The target is a BON domain-containing protein from Pirellulaceae.

Target sequence: MTDGKNQNGSQETLHAKVERIVHKFGFDNVCVSSIKAGHVEMTGTVSNINDRALIVAIARTTPGVQQFSIEIKIEND

Starting nanobody (VHH), numbered sequentially along the chain: QVQLQESGGGLVQPGGSLRLSCAASGLTYSILLMSWYRQAPGKERELVATTTGDGSFTQYADSVKGRFTISRDNAKNTVSLQMNSLKPEDTAVYYCNLDLDRGYGVAEYWGQGTQVTVSS

Predicted structure:
């Protein structure tokens, strides 16, 4: 059986949604996990401070994120 | 010590305009993100507009696209929200929000809010 269970039971978890959006913007070296309900942690690396700012923007613009923690290093840092 | 003070709220007729302003003081870290949120009575607080400190990314809630414009004056540490074509459903308390860069982490700060009332 494939992973085809969807719809009523297919609401994407908050951390998975945030991670998908982050990866869609090209930040494939950023991982997102759940700390608790409404609270995600984002870790990994990006190339510059502006990329880290965009990751914060993604967290702020994703419905359901009430709080987040960021541990993201700049690669050339 | 970081303080955010909103201004520019008020009562306006449908179709009117207001410009909100948020002045930041006491900043000790670089600004990552500047945002406006709003909360209408009986509703959850919602993001209205956000922009990165350098302006390279800006996003608006669907309900305000084409009507609201977020802007920054980094020399004065001020963020503004130009609100045009106002509708009764825009009635809310509007809050300024900053995310500051603490190296690996982020510090978040909120203003006190300014009331916007759109009524005929």
């Amino acid at each position: 059986m494939t992973d085809g269970k969807n719809q009523n039971g297919s609401q994407e978890t908050l951390h998975a949604k945030v991670e998908r959006i982050v990866h869609k913007f090209g930040f494939d070296n950023v991982c997102v996990s759940s700390i608790k309900a409404g609270h995600v942690e984002m870790t990994g690396t990006v190339s510059n401070i502006n990329d880290r700012a965009l990751i914060v923007a993604i967290a702020r613009t994703t419905p359901g994120v009430q709080q987040f923690s960021i541990e993201i290093k700049i690669e050339n840092d | 010590q970081v303080q955010l003070q909103e201004s520019g709220g008020g009562l306006v007729q449908p179709g009117g305009s207001l410009r909100l302003s948020c002045a930041a003081s006491g900043l000790t870290y670089s600004i990552l993100l500047m945002s406006w949120y709003r909360q209408a009575p009986g509703k959850e607080r919602e993001l209205v507009a956000t922009t990165t400190g350098d302006g390279s990314f800006t996003q608006y809630a669907d309900s305000v696209k084409g009507r609201f414009t977020i802007s920054r004056d980094n020399a004065k540490n001020t963020v503004s929200l130009q609100m045009n074509s106002l509708k009764p459903e825009d009635t809310a308390v509007y809050y300024c929000n900053l995310d500051l860069d603490r190296g690996y982490g982020v510090a978040e700060y909120w203003g006190q809010g300014t009331q916007v009332t759109v009524s005929s």

Every structure and every effect on binding described here is a computed prediction, plausible but never measured.

Q: What does G105I, in the binder's CDR3, do to the starting design?

A: Predicted binding is essentially unchanged, so the starting design remains the current lead. The model cannot place the nanobody reliably on the target with either glycine or isoleucine here, which leaves no contacts to compare.

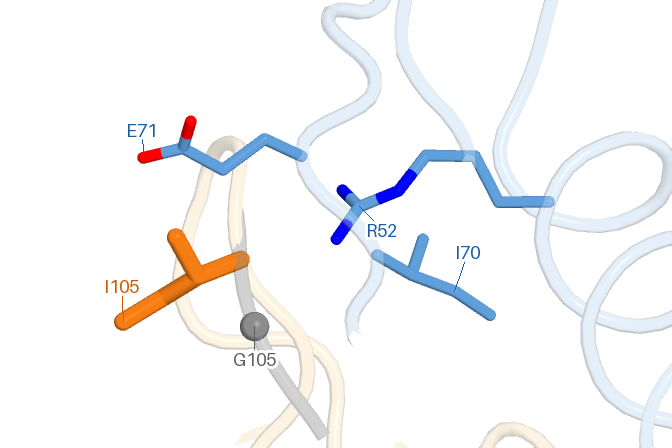
G105I near the target's Arg52, Ile70 and Glu71, with the old side chain in gray, the new one in orange and target residues in blue. Each close-up shows one of several predicted models, with close polar atoms joined by dashes; a bond that most other predictions lack is treated as absent in the text.

Q: How does F57P, in CDR2, fare?

A: It is expected to reduce affinity and is dropped. Proline removes an aromatic ring and restricts the backbone, but with both poses uncertain, the loss cannot be traced to any contact.

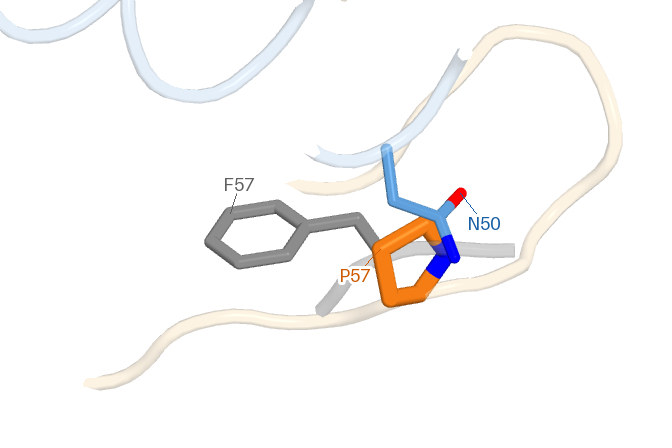
F57P with the target's Asn50, the old binder laid onto the new pose.

Q: What follows from D101Y, in CDR3?

A: The variant is a poorer predicted binder, so Asp101 stays. A small acid becomes a large aromatic residue, but again no dependable pose shows why that matters.

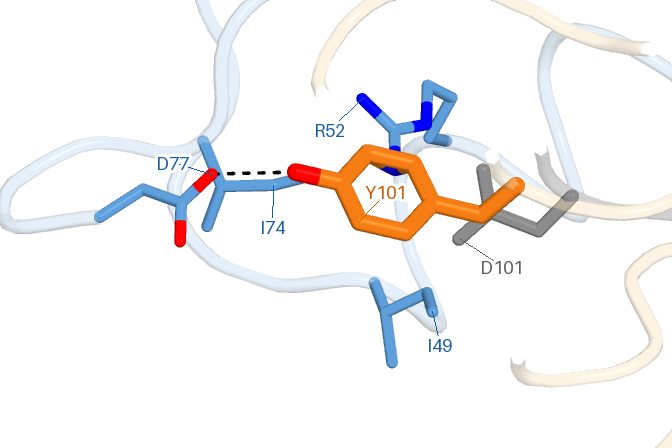
D101Y with the target's Ile49, Arg52, Ile74 and Asp77.

Q: What is the effect of T52N, in CDR2?

A: By the model, this design is less likely to bind, and it is set aside. Its position on the target is as unsettled as the lead's, so contacts offer no explanation.

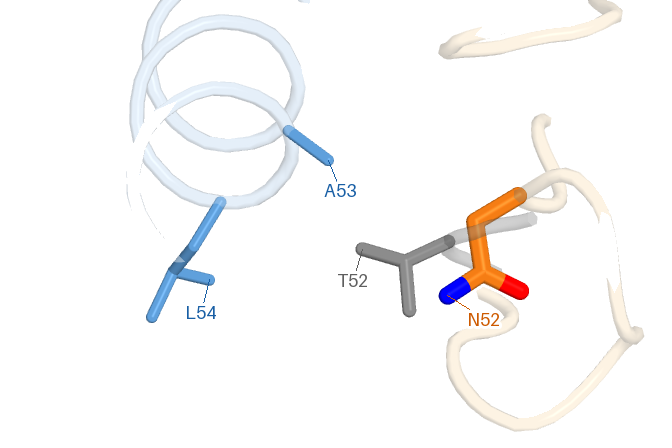
T52N with the target's Ala53 and Leu54.

Q: How does D54N, also in CDR2, compare?

A: It is predicted to strengthen binding greatly and becomes the current lead. A well-defined pose now emerges, in which the binder's Asn54 hydrogen bonds to the target's Asn50. Asparagine is close to aspartate in size, but it is neutral and can donate hydrogen bonds as well as accept them. Either property might suit this helical part of the target.

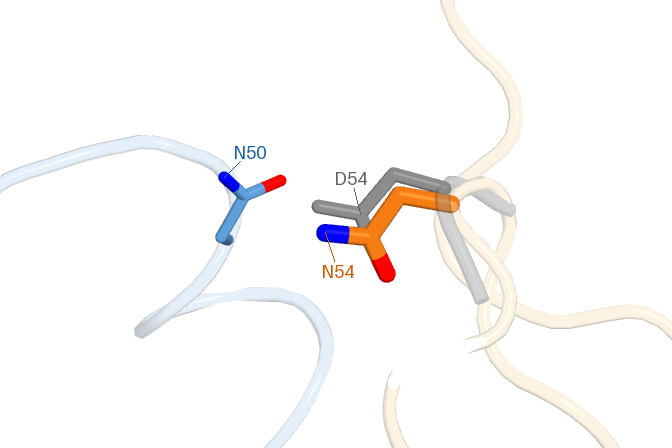
D54N with the target's Asn50.

Q: On that lead, what does G103Q do in CDR3?

A: It is expected to reduce affinity and is not kept. The backbone of the binder's Gly103 hydrogen bonds to the target's Arg52, whereas glutamine makes no lasting contact. The backbone of neighbouring Tyr104 takes up a bond to Arg52 instead, which suggests that the loop shifts without recovering what it loses.

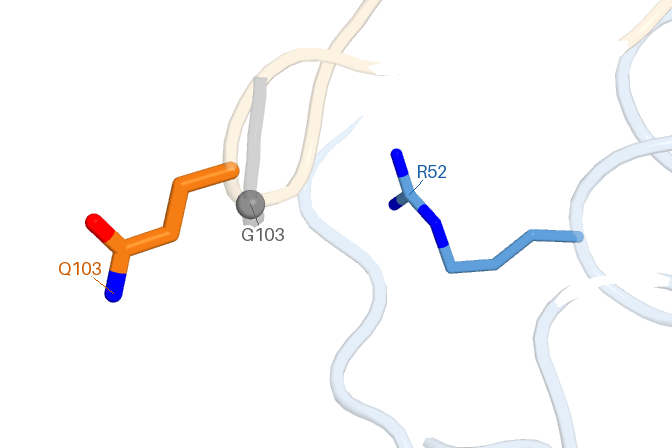
G103Q with the target's Arg52.

Q: What happens with T52V, in CDR2?

A: The result is a poorer predicted binder, and Thr52 stays. Threonine and valine both rest against the target's Ala53, so the contacts do not account for the difference. Since asparagine also fared worse, the position may need threonine's particular combination of a branched shape and a hydroxyl group.

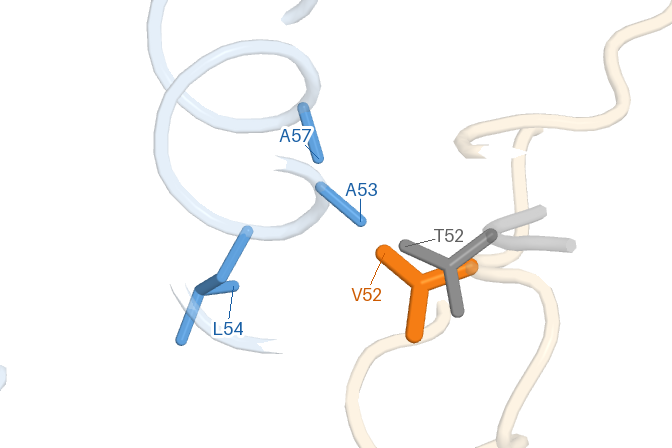
T52V with the target's Ala53, Leu54 and Ala57.

Q: How does the design respond to L33E, in CDR1?

A: It is far less likely to bind, by the model, and the substitution is discarded. The binder's Leu33 lies against the target's Val56, Ala57 and Arg60, and with glutamate the pose is no longer reliable. Despite the nearby arginine, a charge is probably costly to bury against this largely nonpolar stretch of helix.

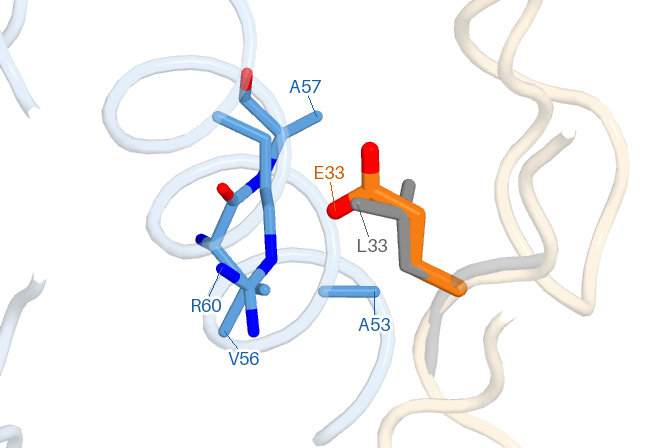
L33E laid onto the earlier design's pose, with the target's Ala53, Val56, Ala57 and Arg60.

Q: And L33Y, at the same position?

A: Binding is predicted to weaken sharply, so Leu33 stays. Once more the model loses its settled placement of the nanobody. Tyrosine offers plenty of nonpolar surface, but its ring is likely too bulky for the space beside the target's Val56 and Ala57.

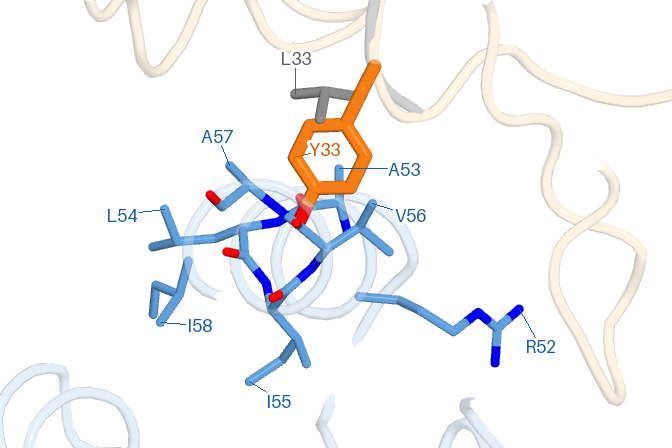
L33Y laid onto the earlier design's pose, with the target's Arg52 through Ile58.

Q: What comes of G105Y, in CDR3?

A: Expected affinity falls, and the lead is unchanged. The binder's Gly105 only grazes the target's Ile70, and tyrosine does no more. The ring gains no useful contact, though that alone does not explain the decline.

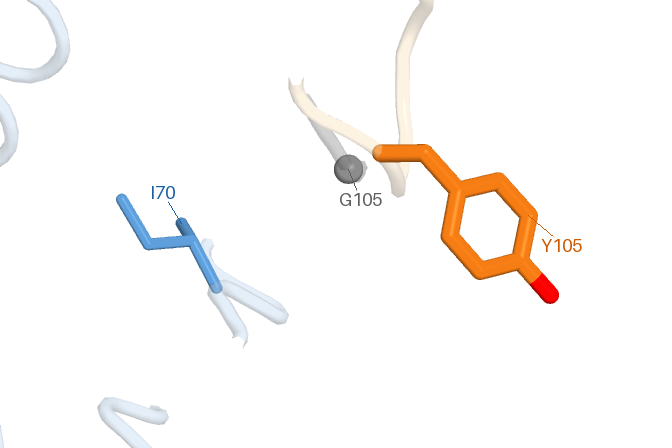
G105Y with the target's Ile70.

Q: What does G103E do in the same loop?

A: It gives a poorer predicted binder and is dropped. Glutamate could in principle form a salt bridge with the target's Arg52, but it merely brushes that residue, and glycine's backbone hydrogen bond is lost.

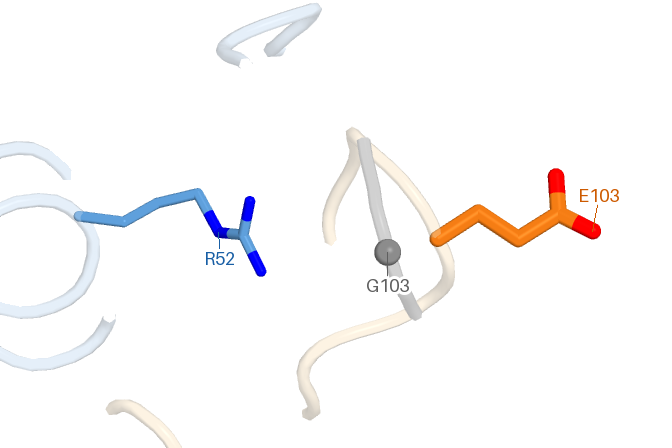
G103E with the target's Arg52.

Q: How does G103L compare with the lead?

A: It is predicted to weaken binding, so Gly103 stays. Leucine gives up the backbone bond to the target's Arg52 and finds no steady partner. Polar, acidic and nonpolar replacements all lose this bond, which suggests that it depends on a backbone shape that glycine adopts most easily.

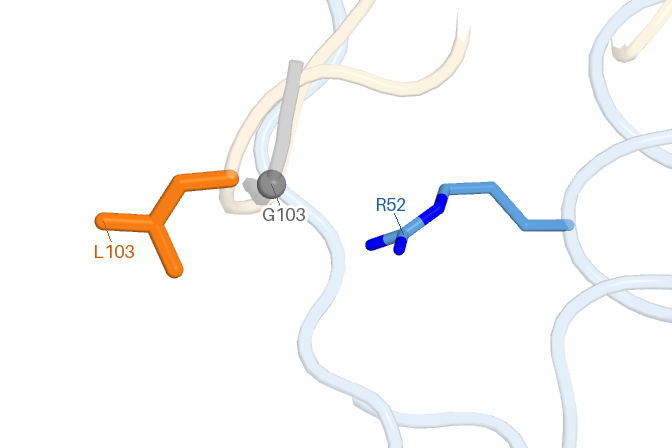
G103L with the target's Arg52.

Q: What is the effect of S30P, in CDR1?

A: It is expected to enhance affinity, and D54N+S30P becomes the current lead. The binder's Ser30 makes only glancing contact with the target's Ile49, while proline sits firmly against it. The nonpolar ring plausibly suits isoleucine better and may also steady the loop. The gain comes despite the loss of a backbone hydrogen bond between the binder's Tyr104 and the target's Ile72.

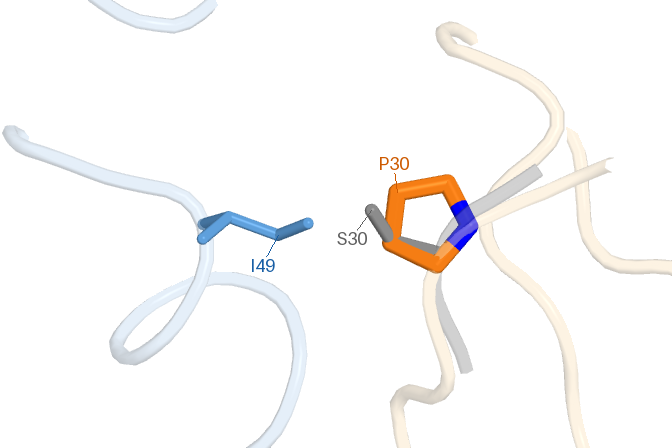
S30P with the target's Ile49.

Q: What happens when N54D restores the original CDR2 residue?

A: Predicted binding weakens greatly, and Asn54 is retained. Both residues lie against the target's Asn50 and hydrogen bond to it, so the contacts do not explain the gap. Together with the earlier round at this position, the result suggests that a neutral amide suits the site much better than a negative charge, and that the hydrogen bond alone is not enough.

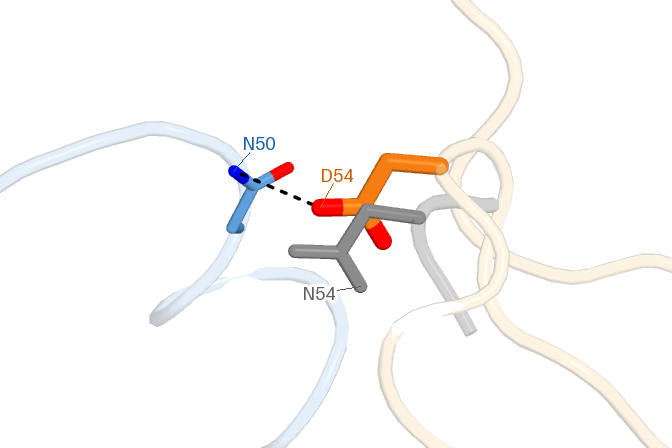
N54D with the target's Asn50.

Q: How does D99S, in CDR3, fare?

A: By the model, the variant is much less likely to bind, and Asp99 stays. The aspartate touches the target's Val56 and forms a salt bridge with Arg60, whereas serine keeps only a hydrogen bond to Arg60. The binder's Tyr37 and Asn97 gain hydrogen bonds to that arginine, and its Leu47 moves into contact with it. These neutral partners apparently cannot replace the charge pairing.

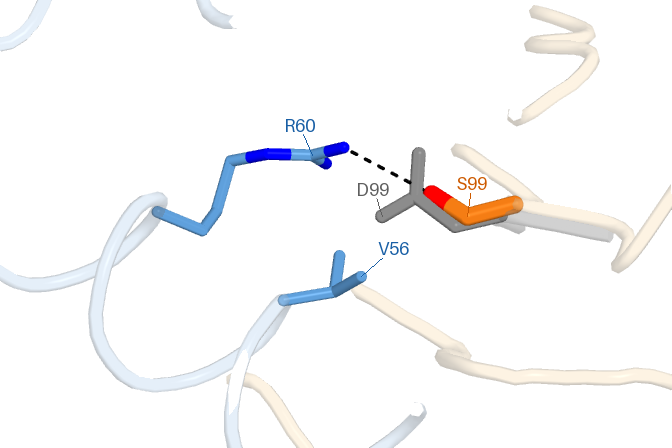
D99S with the target's Val56 and Arg60.

Q: What does L33V do in CDR1?

A: It is predicted to strengthen binding, making D54N+S30P+L33V the current lead. Valine keeps leucine's contacts with the target's Val56 and Ala57 but gives up the one with Arg60. The binder's framework Tyr37 now lies against Arg60 and hydrogen bonds to it, and its Thr50 meets the target's Thr61, although Asn54 sits less closely against Asn50.

The shorter side chain may let the surrounding residues settle onto the helix. Given the glutamate and tyrosine results, position 33 seems to favor something compact and nonpolar.

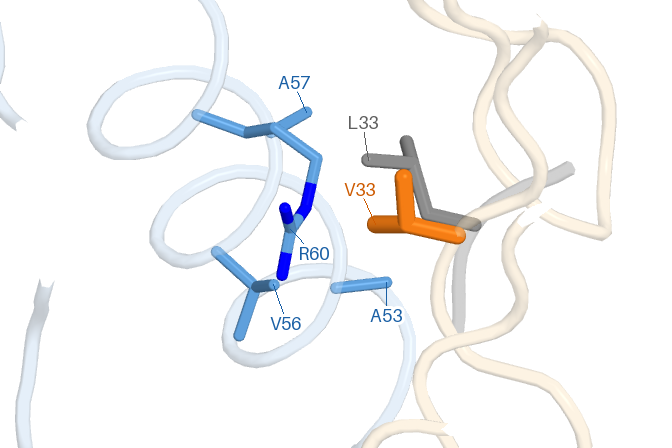
L33V with the target's Ala53, Val56, Ala57 and Arg60.

Q: What follows from V106E, in CDR3?

A: Affinity is expected to drop, so Val106 stays. Valine rests on the target's Ile70, and glutamate reaches both Ile70 and Phe68. These strand residues are hydrophobic and offer a carboxylate no partner, which probably outweighs the wider contact.

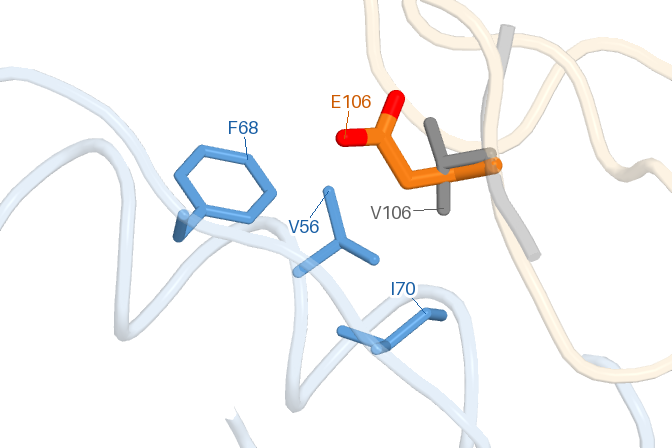
V106E with the target's Val56, Phe68 and Ile70.

Q: How does Y104H, also in CDR3, compare?

A: The two designs are about equally likely to bind, by the model, and the lead keeps Tyr104. In this lead, the tyrosine again makes its backbone hydrogen bond with the target's Ile72, and it also leans on Lys73. Histidine preserves the backbone bond, trades Lys73 for contact with Glu71 and Ile72, and hydrogen bonds to Glu71. Elsewhere, the binder's Asn54 regains close contact with Asn50. The changes seem to balance, perhaps because the shared backbone bond matters more than the choice of ring.

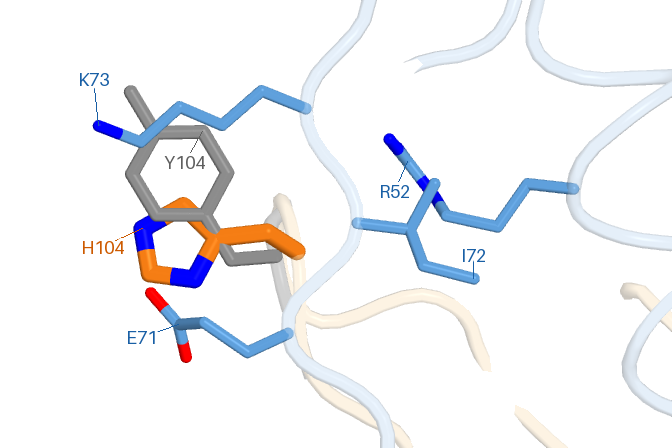
Y104H with the target's Arg52, Glu71, Ile72 and Lys73.

Q: What is the effect of S35G, at the end of CDR1?

A: It yields a poorer predicted binder and is not kept. The binder's Ser35 only skims the target's Arg60, and glycine has no stable contact at all. However, the binder's Tyr37 also loses both its hydrogen bond and its close contact with Arg60. Serine may therefore act indirectly, supporting the arrangement around that arginine.

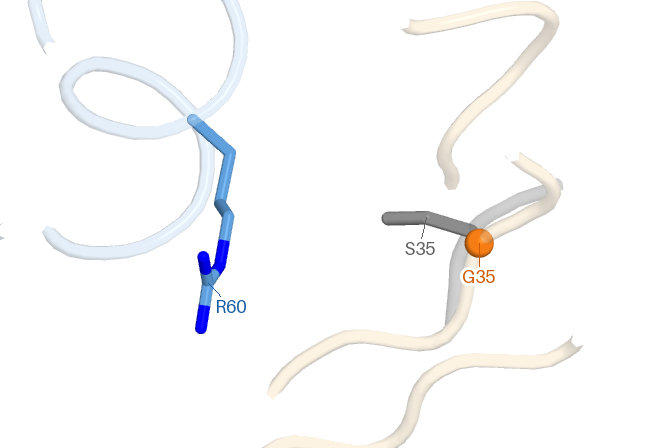
S35G with the target's Arg60.

The best design overall is S30P+L33V+D54N, a far better predicted binder than the starting nanobody, with a confidently modelled interface.

Its sequence: QVQLQESGGGLVQPGGSLRLSCAASGLTYPILVMSWYRQAPGKERELVATTTGNGSFTQYADSVKGRFTISRDNAKNTVSLQMNSLKPEDTAVYYCNLDLDRGYGVAEYWGQGTQVTVSS

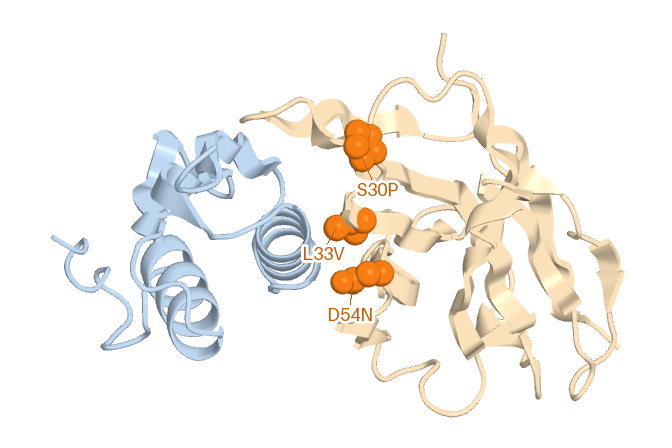
The whole final complex, with the target in pale blue, the binder in pale orange and the side chains that differ from the start as orange spheres.

Against this target, the predictions favor compact, mostly nonpolar side chains along the helical surface. The binder's Pro30 and Leu32 cover the target's Ile49, Leu32 and Thr52 meet Ala53, and Val33 fits against Val56 and Ala57. The binder's aromatic Phe57 spans Phe25, Leu54 and Ala57, while its Leu47, Thr50 and Gln59 surround Thr61, the glutamine adding a hydrogen bond. Of these, positions 32, 47, 50 and 59 are untested by substitution.

The predictions also favor acids placed where they can pair with the target's arginines. Arg60 forms salt bridges with the binder's Asp99 and Glu108 and a hydrogen bond with Tyr37, apparently helped by Ser35. Arg52 pairs with the binder's Asp101 and bonds to the backbone of Gly103. The target's Asn50, in contrast, is best met by neutral asparagine at binder position 54. Along the target's strand, the favored arrangement is a backbone bond from position 104, either tyrosine or histidine, to Ile72, with nonpolar Val106 against Ile70.

By the model, the costliest choices are charge or bulk at binder position 33, aspartate at 54 and loss of the acid at 99. It also disfavors replacing Gly103 or Thr52, removing the side chain at 35, and placing tyrosine at 105 or glutamate at 106. An added contact tends to help only when its chemistry matches the surface it touches.